Designing a minibinder against hydrogenase

The target was hydrogenase, with this sequence: MAEYVKKIGVIAYIRKEAKEAQSAFEELGGESGIIAEAYEDLASELEDFPAAEVAPVRHGRWEEADWVEPDYSGFELIRTPKAAWRCSRCCNCFKKELLWKDNYCPNCGARMDGAE

The starting binder was: SRLLRELLRAYIFYYRIYEDIQDAFAEFRISEESDEDEEYIEEEALKRIVDRKYERLQDRLRRMIARAQ

Predicted starting complex, target first:
């Protein structure tokens, strides 16, 4: 399976390193920008590199929630405390007795591997 | 000379980032709580870009050493 990295995060990291290298080499004098130039050249090329054409897997976690359903008349709501699992991504709720801690949210498809 | 020393440091930097890229970029990998609007780069594409720049810097260093002789 292909591994992916966050483009903005990687570029920001490299540009931070470029700034630090520039400051260090200005104190030493001479052609002090070669390392900073290398970092900045890398950052610029990554910035122009087209983003991957793949949607990243969304991750979520099951959160304990109350189950809410209409009563027999349909005019009032019955709340059963802590009777549901809620997806942290889409907020859809599922009855605990009908959900075996599915690996994916049945509503939005998030992978339910984030315990937090 | 100083310029040669700075080029050697840049060469060592690219060699180290090439060697340790997974550890250096691990915090930016797709994991939990990813925003669906974020842009991503395939890790192998990132490695290829770094490798190409490492080779270019190496060639620049070789040319400067040759001129100093």
């Amino acid at each position: 399976m292909a591994e992916y990295v966050k483009k903005i995060g990687v570029i920001a990291y490299i540009r931070k390193e470029a700034k630090e290298a520039q400051s260090a080499f200005e104190e030493l004098g001479g052609e002090s920008g070669i390392i900073a130039e290398a970092y900045e050249d890398l950052a610029s090329e990554l910035e122009d590199f087209p983003a991957a054409e793949v949607a990243p897997v969304r991750h979520g976690r099951w959160e304990e929630a109350d189950w809410v359903e209409p009563d027999y008349s349909g005019f009032e709501l019955i709340r059963t405390p802590k009777a549901a699992w809620r997806c942290s991504r889409c907020c859809n709720c599922f009855k605990k007795e009908l959900l075996w801690k599915d690996n994916y949210c049945p509503n939005c498809g998030a992978r339910m591997d984030g315990a937090e | 000379s100083r310029l040669l020393r700075e080029l050697l440091r840049a060469y060592i930097f690219y060699y180290r980032i090439y060697e340790d890229i997974q550890d250096a970029f691990a915090e930016f990998r797709i994991s939990e709580e990813s925003d669906e609007d974020e842009e991503y780069i395939e890790e192998e594409a990132l490695k290829r870009i770094v490798d190409r720049k490492y080779e270019r810097l190496q060639d620049r260093l070789r040319r400067m050493i040759a001129r100093a002789q």

Every structure and binding outcome here was computed, not measured.

We began with valine in place of the binder's Tyr40, a substitution predicted to be neutral for affinity. Tyrosine had rested against the target's Tyr4 and Lys6, while valine lay against Tyr4 and Val5. Both made a backbone hydrogen bond to target Ala52, which suggested that this strand position did not need a ring. The starting design remained the incumbent, our best so far.

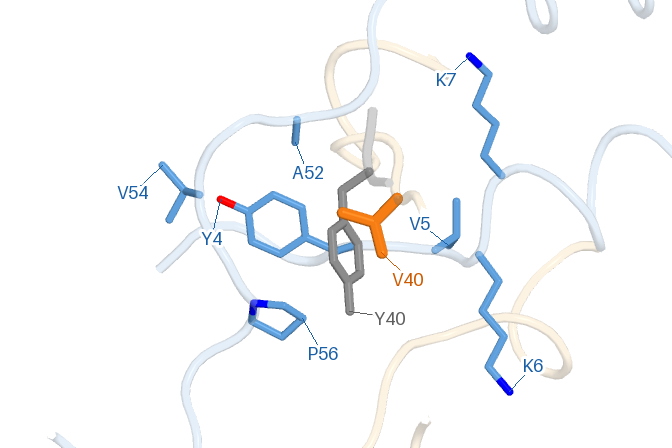
Valine in place of Tyr40 near target Tyr4, Val5, Lys6 and Ala52, with the old side chain gray, the new one orange and target residues blue. Dashes in these pictures mark polar contacts in a single prediction; the text follows the consensus of the predictions, so the two can differ.

Tyrosine in place of Phe25, in the binder's first helix, presumably left binding on par with the incumbent. Phenylalanine had nestled against the target's Val10, Tyr13 and Ile14. Tyrosine instead met target Glu3 and hydrogen-bonded to it, perhaps offsetting the lost hydrophobic contact. It was not kept.

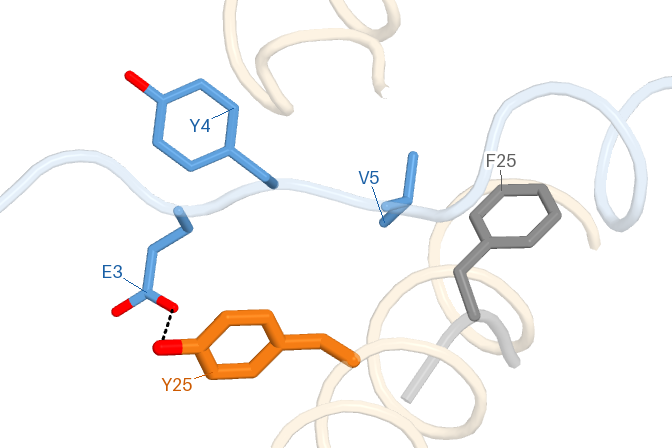
Tyrosine in place of Phe25 near target Glu3, Tyr4 and Val5, with the old binder laid onto the new pose.

Next came leucine in place of Ala45, in the binder's second helix, and predicted affinity worsened. Alanine had sat against the target's Phe49. With leucine the complex could not be modelled reliably, so crowding of that ring was only a possible explanation.

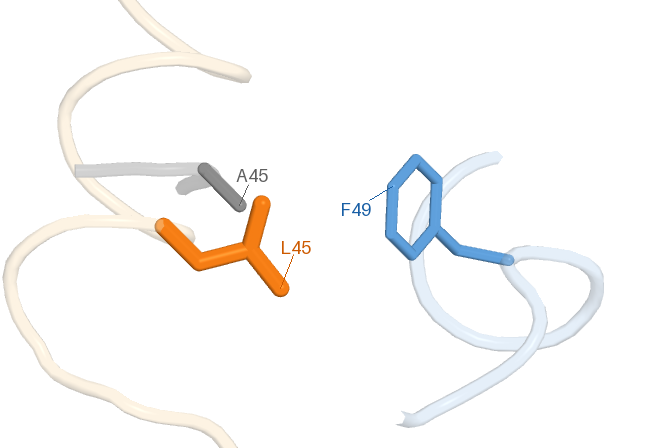
Leucine in place of Ala45 beside target Phe49.

Isoleucine in place of the binder's Tyr40 reduced predicted affinity. No dependable structure showed what became of the contacts with target Tyr4, Lys6 and Ala52. Valine, also branched and just one carbon smaller, had been tolerated, and the difference went unexplained.

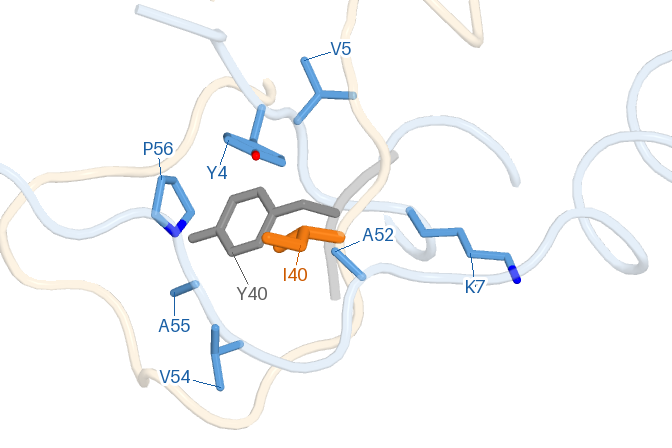
Isoleucine in place of Tyr40 near target Tyr4, Val5 and Ala52.

Glycine in place of the binder's Ala45 presumably made it superior to the incumbent. Without alanine's methyl group, the position only grazed target Phe49. Elsewhere, binder Ile30 and Glu36 reached target Ala55 and Pro56, and binder Glu43 no longer held its negative charge close to target Glu3. A small resettling may therefore have helped. This design became the incumbent.

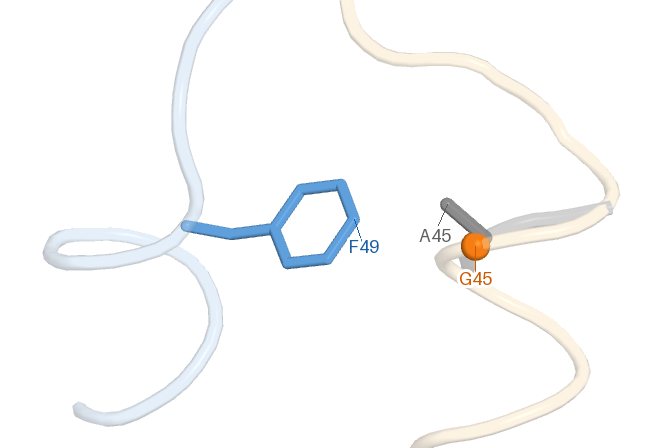
Glycine in place of Ala45 beside target Phe49.

With methionine in place of the binder's Phe25, predicted affinity fell sharply. Methionine touched target Val5 instead of Val10, Tyr13 and Ile14, and binder Leu7 and Ala10 lost target Ile34 and Ile35. Since tyrosine had been tolerated, a rigid aromatic ring may have seated this helix better than a flexible chain could.

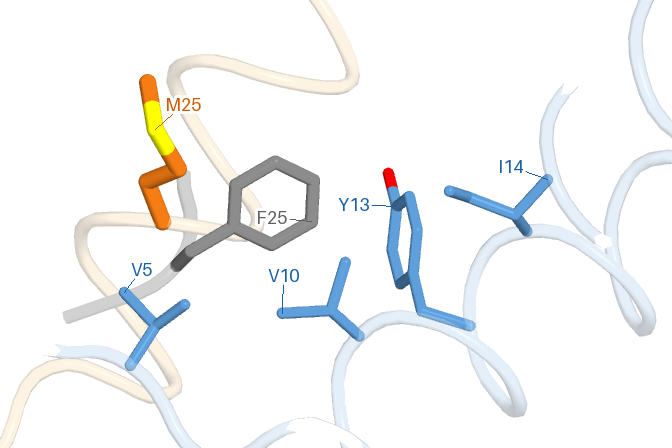
Methionine in place of Phe25 near target Val5, Val10, Tyr13 and Ile14.

Glutamine in place of the binder's Tyr14, together with isoleucine in place of Arg60, greatly reduced predicted affinity. Tyr14 had leaned on target Ala38 and hydrogen-bonded to its backbone, while Arg60, in the second helix, had only brushed target Ile34. The new arrangement was uncertain, and neither mutation could be blamed alone.

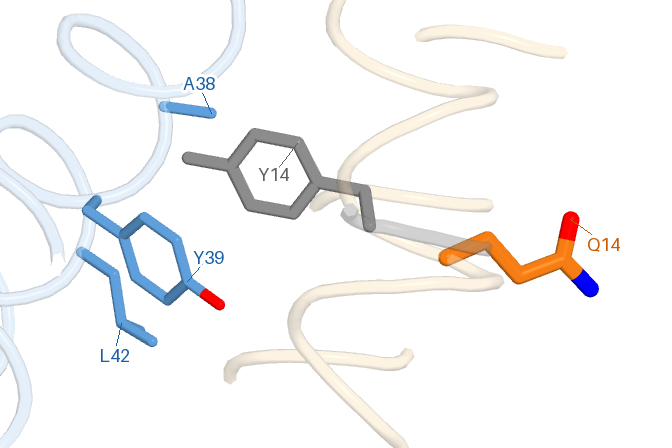
Glutamine in place of Tyr14 near target Ala38, Tyr39 and Leu42.

Tryptophan in place of Glu36, in the binder's loop, presumably made binding inferior to the incumbent's. Glutamate had touched the target's Pro56 and formed a salt bridge with Arg58. Tryptophan spread across both and reached Ala55, but could not pair with the positive charge. The extra surface apparently did not repay that loss, and binder Ile30 and Ile41 also gave up contacts.

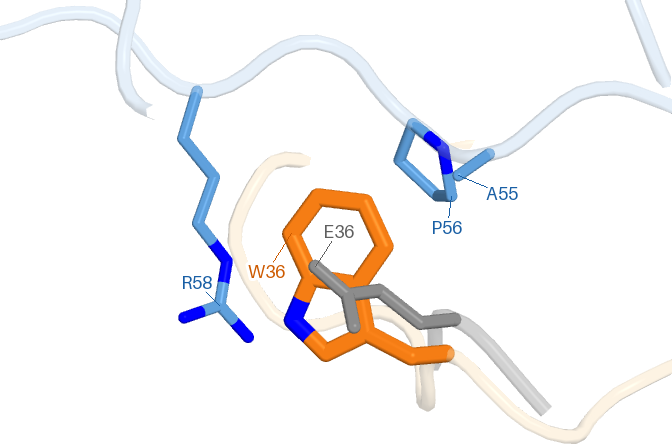
Tryptophan in place of Glu36 near target Ala55, Pro56 and Arg58.

We then had asparagine in place of the binder's Tyr14, and predicted affinity improved. Where tyrosine had engaged target Ala38, asparagine lay against target Tyr39 and hydrogen-bonded to it. Binder Phe13 also gained target Ala21 and Phe25, although Leu7 and Lys53 lost some packing. The short amide may have let the first helix settle differently while supplying a polar partner. This was the new incumbent.

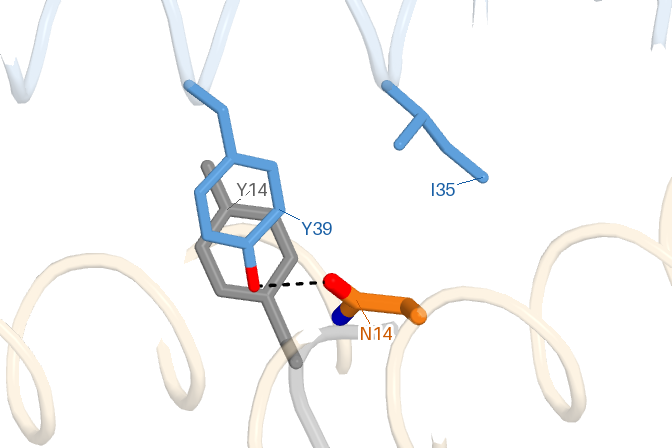
Asparagine in place of Tyr14 near target Ile35 and Tyr39, with the old binder laid onto the new pose.

Proline in place of the binder's Glu39, with aspartate in place of Gly45, enhanced predicted affinity. In the loop, proline kept the backbone hydrogen bond to target Lys7, gave up the salt bridge to it, and traded contact with target Ala51 for Ile8. Aspartate rested on target Phe49, which glycine had not steadily touched. Proline may have stiffened the approach to the strand, and aspartate may have steadied the start of the helix, but their contributions could not be separated. Both were carried forward.

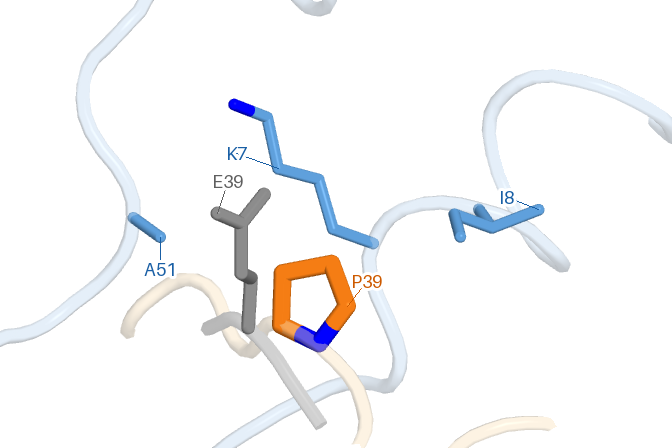
Proline in place of Glu39 near target Lys7, Ile8 and Ala51.

Methionine in place of the binder's Glu6, with arginine in place of Lys53, presumably matched the incumbent. Glu6, in the first helix, had no steady partner, and methionine merely skimmed target Phe25, Glu31 and Ser32. In the second helix, lysine had formed salt bridges with target Asp41 and Glu45. Arginine lay against both but bridged only to Glu45, so the positive charge stayed engaged. Neither mutation was kept.

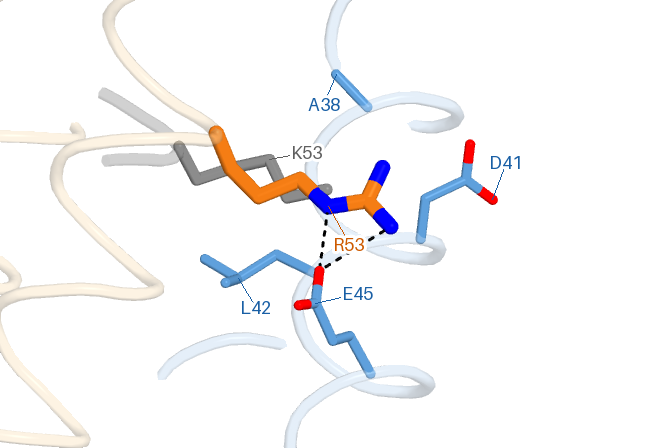
Arginine in place of Lys53 near target Asp41, Leu42 and Glu45.

For tyrosine in place of Phe13, in the binder's first helix, predicted affinity held steady. The ring still covered target Ala21, Phe25 and Ile35, though no longer Ala24. The added hydroxyl found no hydrogen bond on this hydrophobic patch, and the incumbent stood.

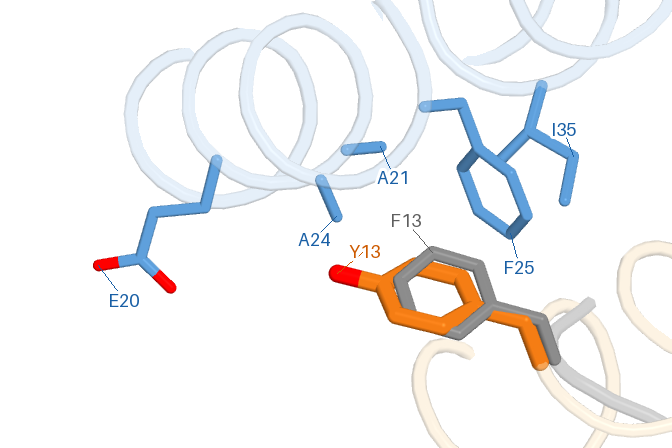
Tyrosine in place of Phe13 near target Ala21, Ala24, Phe25 and Ile35.

Valine in place of the binder's Tyr40, now tested in the current incumbent, was predicted to be neutral. It preserved the backbone bond to target Ala52 and added packing against target Tyr4 and Val5. Binder Glu38 gained a salt bridge to target Lys6 while binder Met64 lost target Ile34, changes that may have balanced out. Tyrosine stayed.

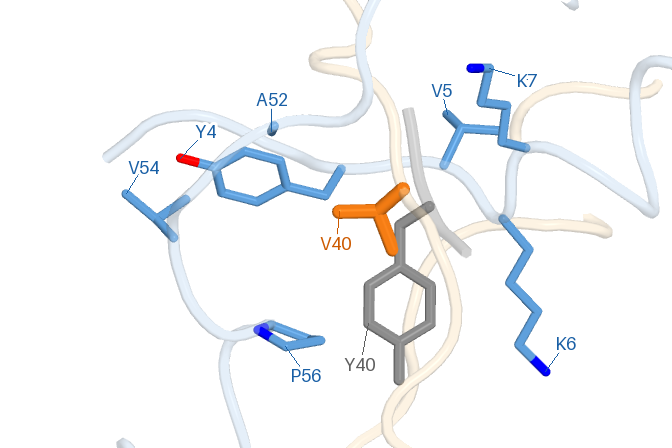
Valine in place of Tyr40 near target Tyr4, Val5, Lys6 and Ala52.

Valine in place of Ile30, in the binder's loop, presumably bound about as well as the incumbent. Both residues lay against target Tyr4 and bonded to its backbone, and valine also reached target Val5. Either branched side chain seemed adequate, and isoleucine was retained.

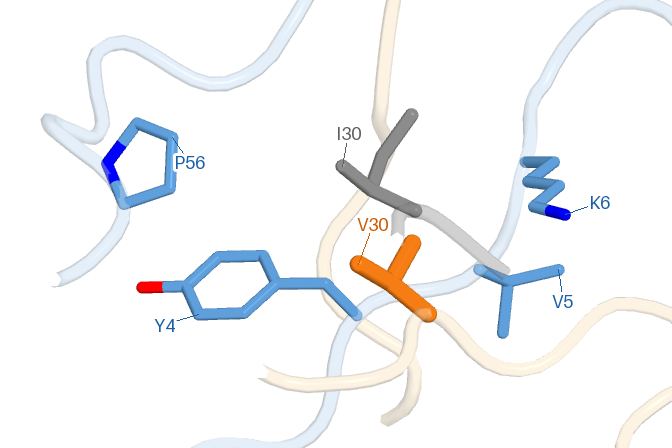
Valine in place of Ile30 near target Tyr4 and Val5.

With alanine in place of Tyr54, in the binder's second helix, predicted affinity dropped steeply. Tyrosine had made only glancing contact with target Tyr39, and alanine made no steady contact. Yet binder Ala10 lost target Phe25, and binder Phe13 lost target Ala21 and Ala24. We could infer that the ring helped hold the binder's helices in position, a role its own target contact would not reveal.

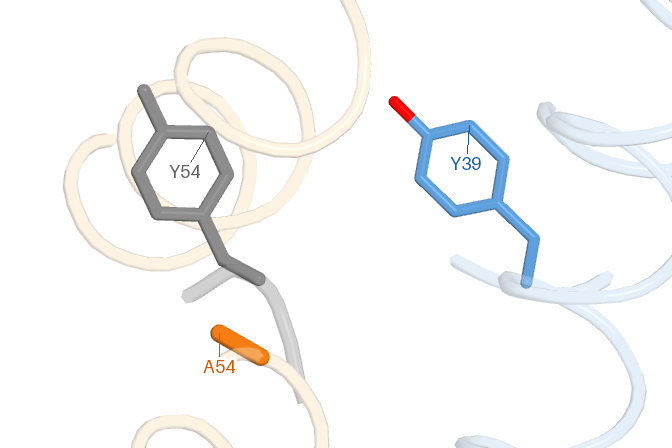
Alanine in place of Tyr54 beside target Tyr39.

Alanine in place of the binder's Arg9, with tyrosine in place of Phe13, was neutral for predicted affinity. Arg9, in the first helix, had only brushed target Phe25 and Leu28, and alanine still brushed Phe25. Tyrosine kept the ring's contacts with target Ala21, Ala24, Phe25 and Ile35. The long arginine seemed dispensable, but the incumbent was unchanged.

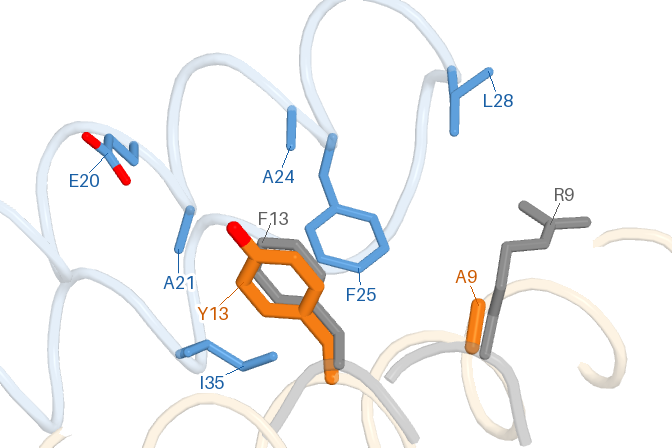
Tyrosine in place of Phe13 and alanine in place of Arg9 near target Ala21, Ala24, Phe25, Leu28 and Ile35.

The best design overall carried asparagine in place of Tyr14, proline in place of Glu39 and aspartate in place of Ala45. Its interface was modelled with confidence, and it was predicted to bind far better than the start.

Its sequence was: SRLLRELLRAYIFNYRIYEDIQDAFAEFRISEESDEDEPYIEEEDLKRIVDRKYERLQDRLRRMIARAQ

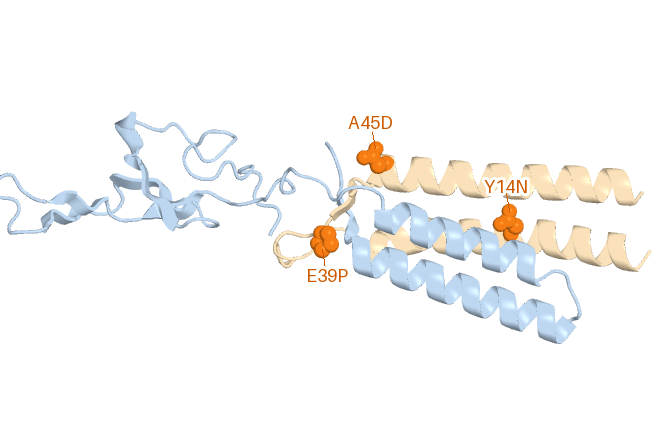
The final complex, with the target pale blue, the binder pale orange and the side chains that differ from the start as orange spheres.

So what did this target want? The predictions favored backbone pairing with its Glu3 to Lys7 segment, through binder positions 28, 30, 39, 41 and 43, and with its Ala52 through position 40. They favored aromatic rings at binder 13, over target Ala21, Phe25 and Ile35, and at 25, beside target Val10, along with tyrosine at 54 as a likely support. Short, polar asparagine at 14 suited target Tyr39. Position 45, beside target Phe49, did well with glycine, or with aspartate alongside proline at 39.

Though untested by mutation, the binder's hydrophobic Ile41, Leu46, Ile49 and Val50 covered a surface including target Leu42, Leu46 and Phe49. Positive charges at binder 52 and 53 paired with target Glu45 and, for 53, Asp41. The predictions argued against methionine at 25, tryptophan at 36, isoleucine at 40, leucine at 45, alanine at 54, and the combination of glutamine at 14 with isoleucine at 60.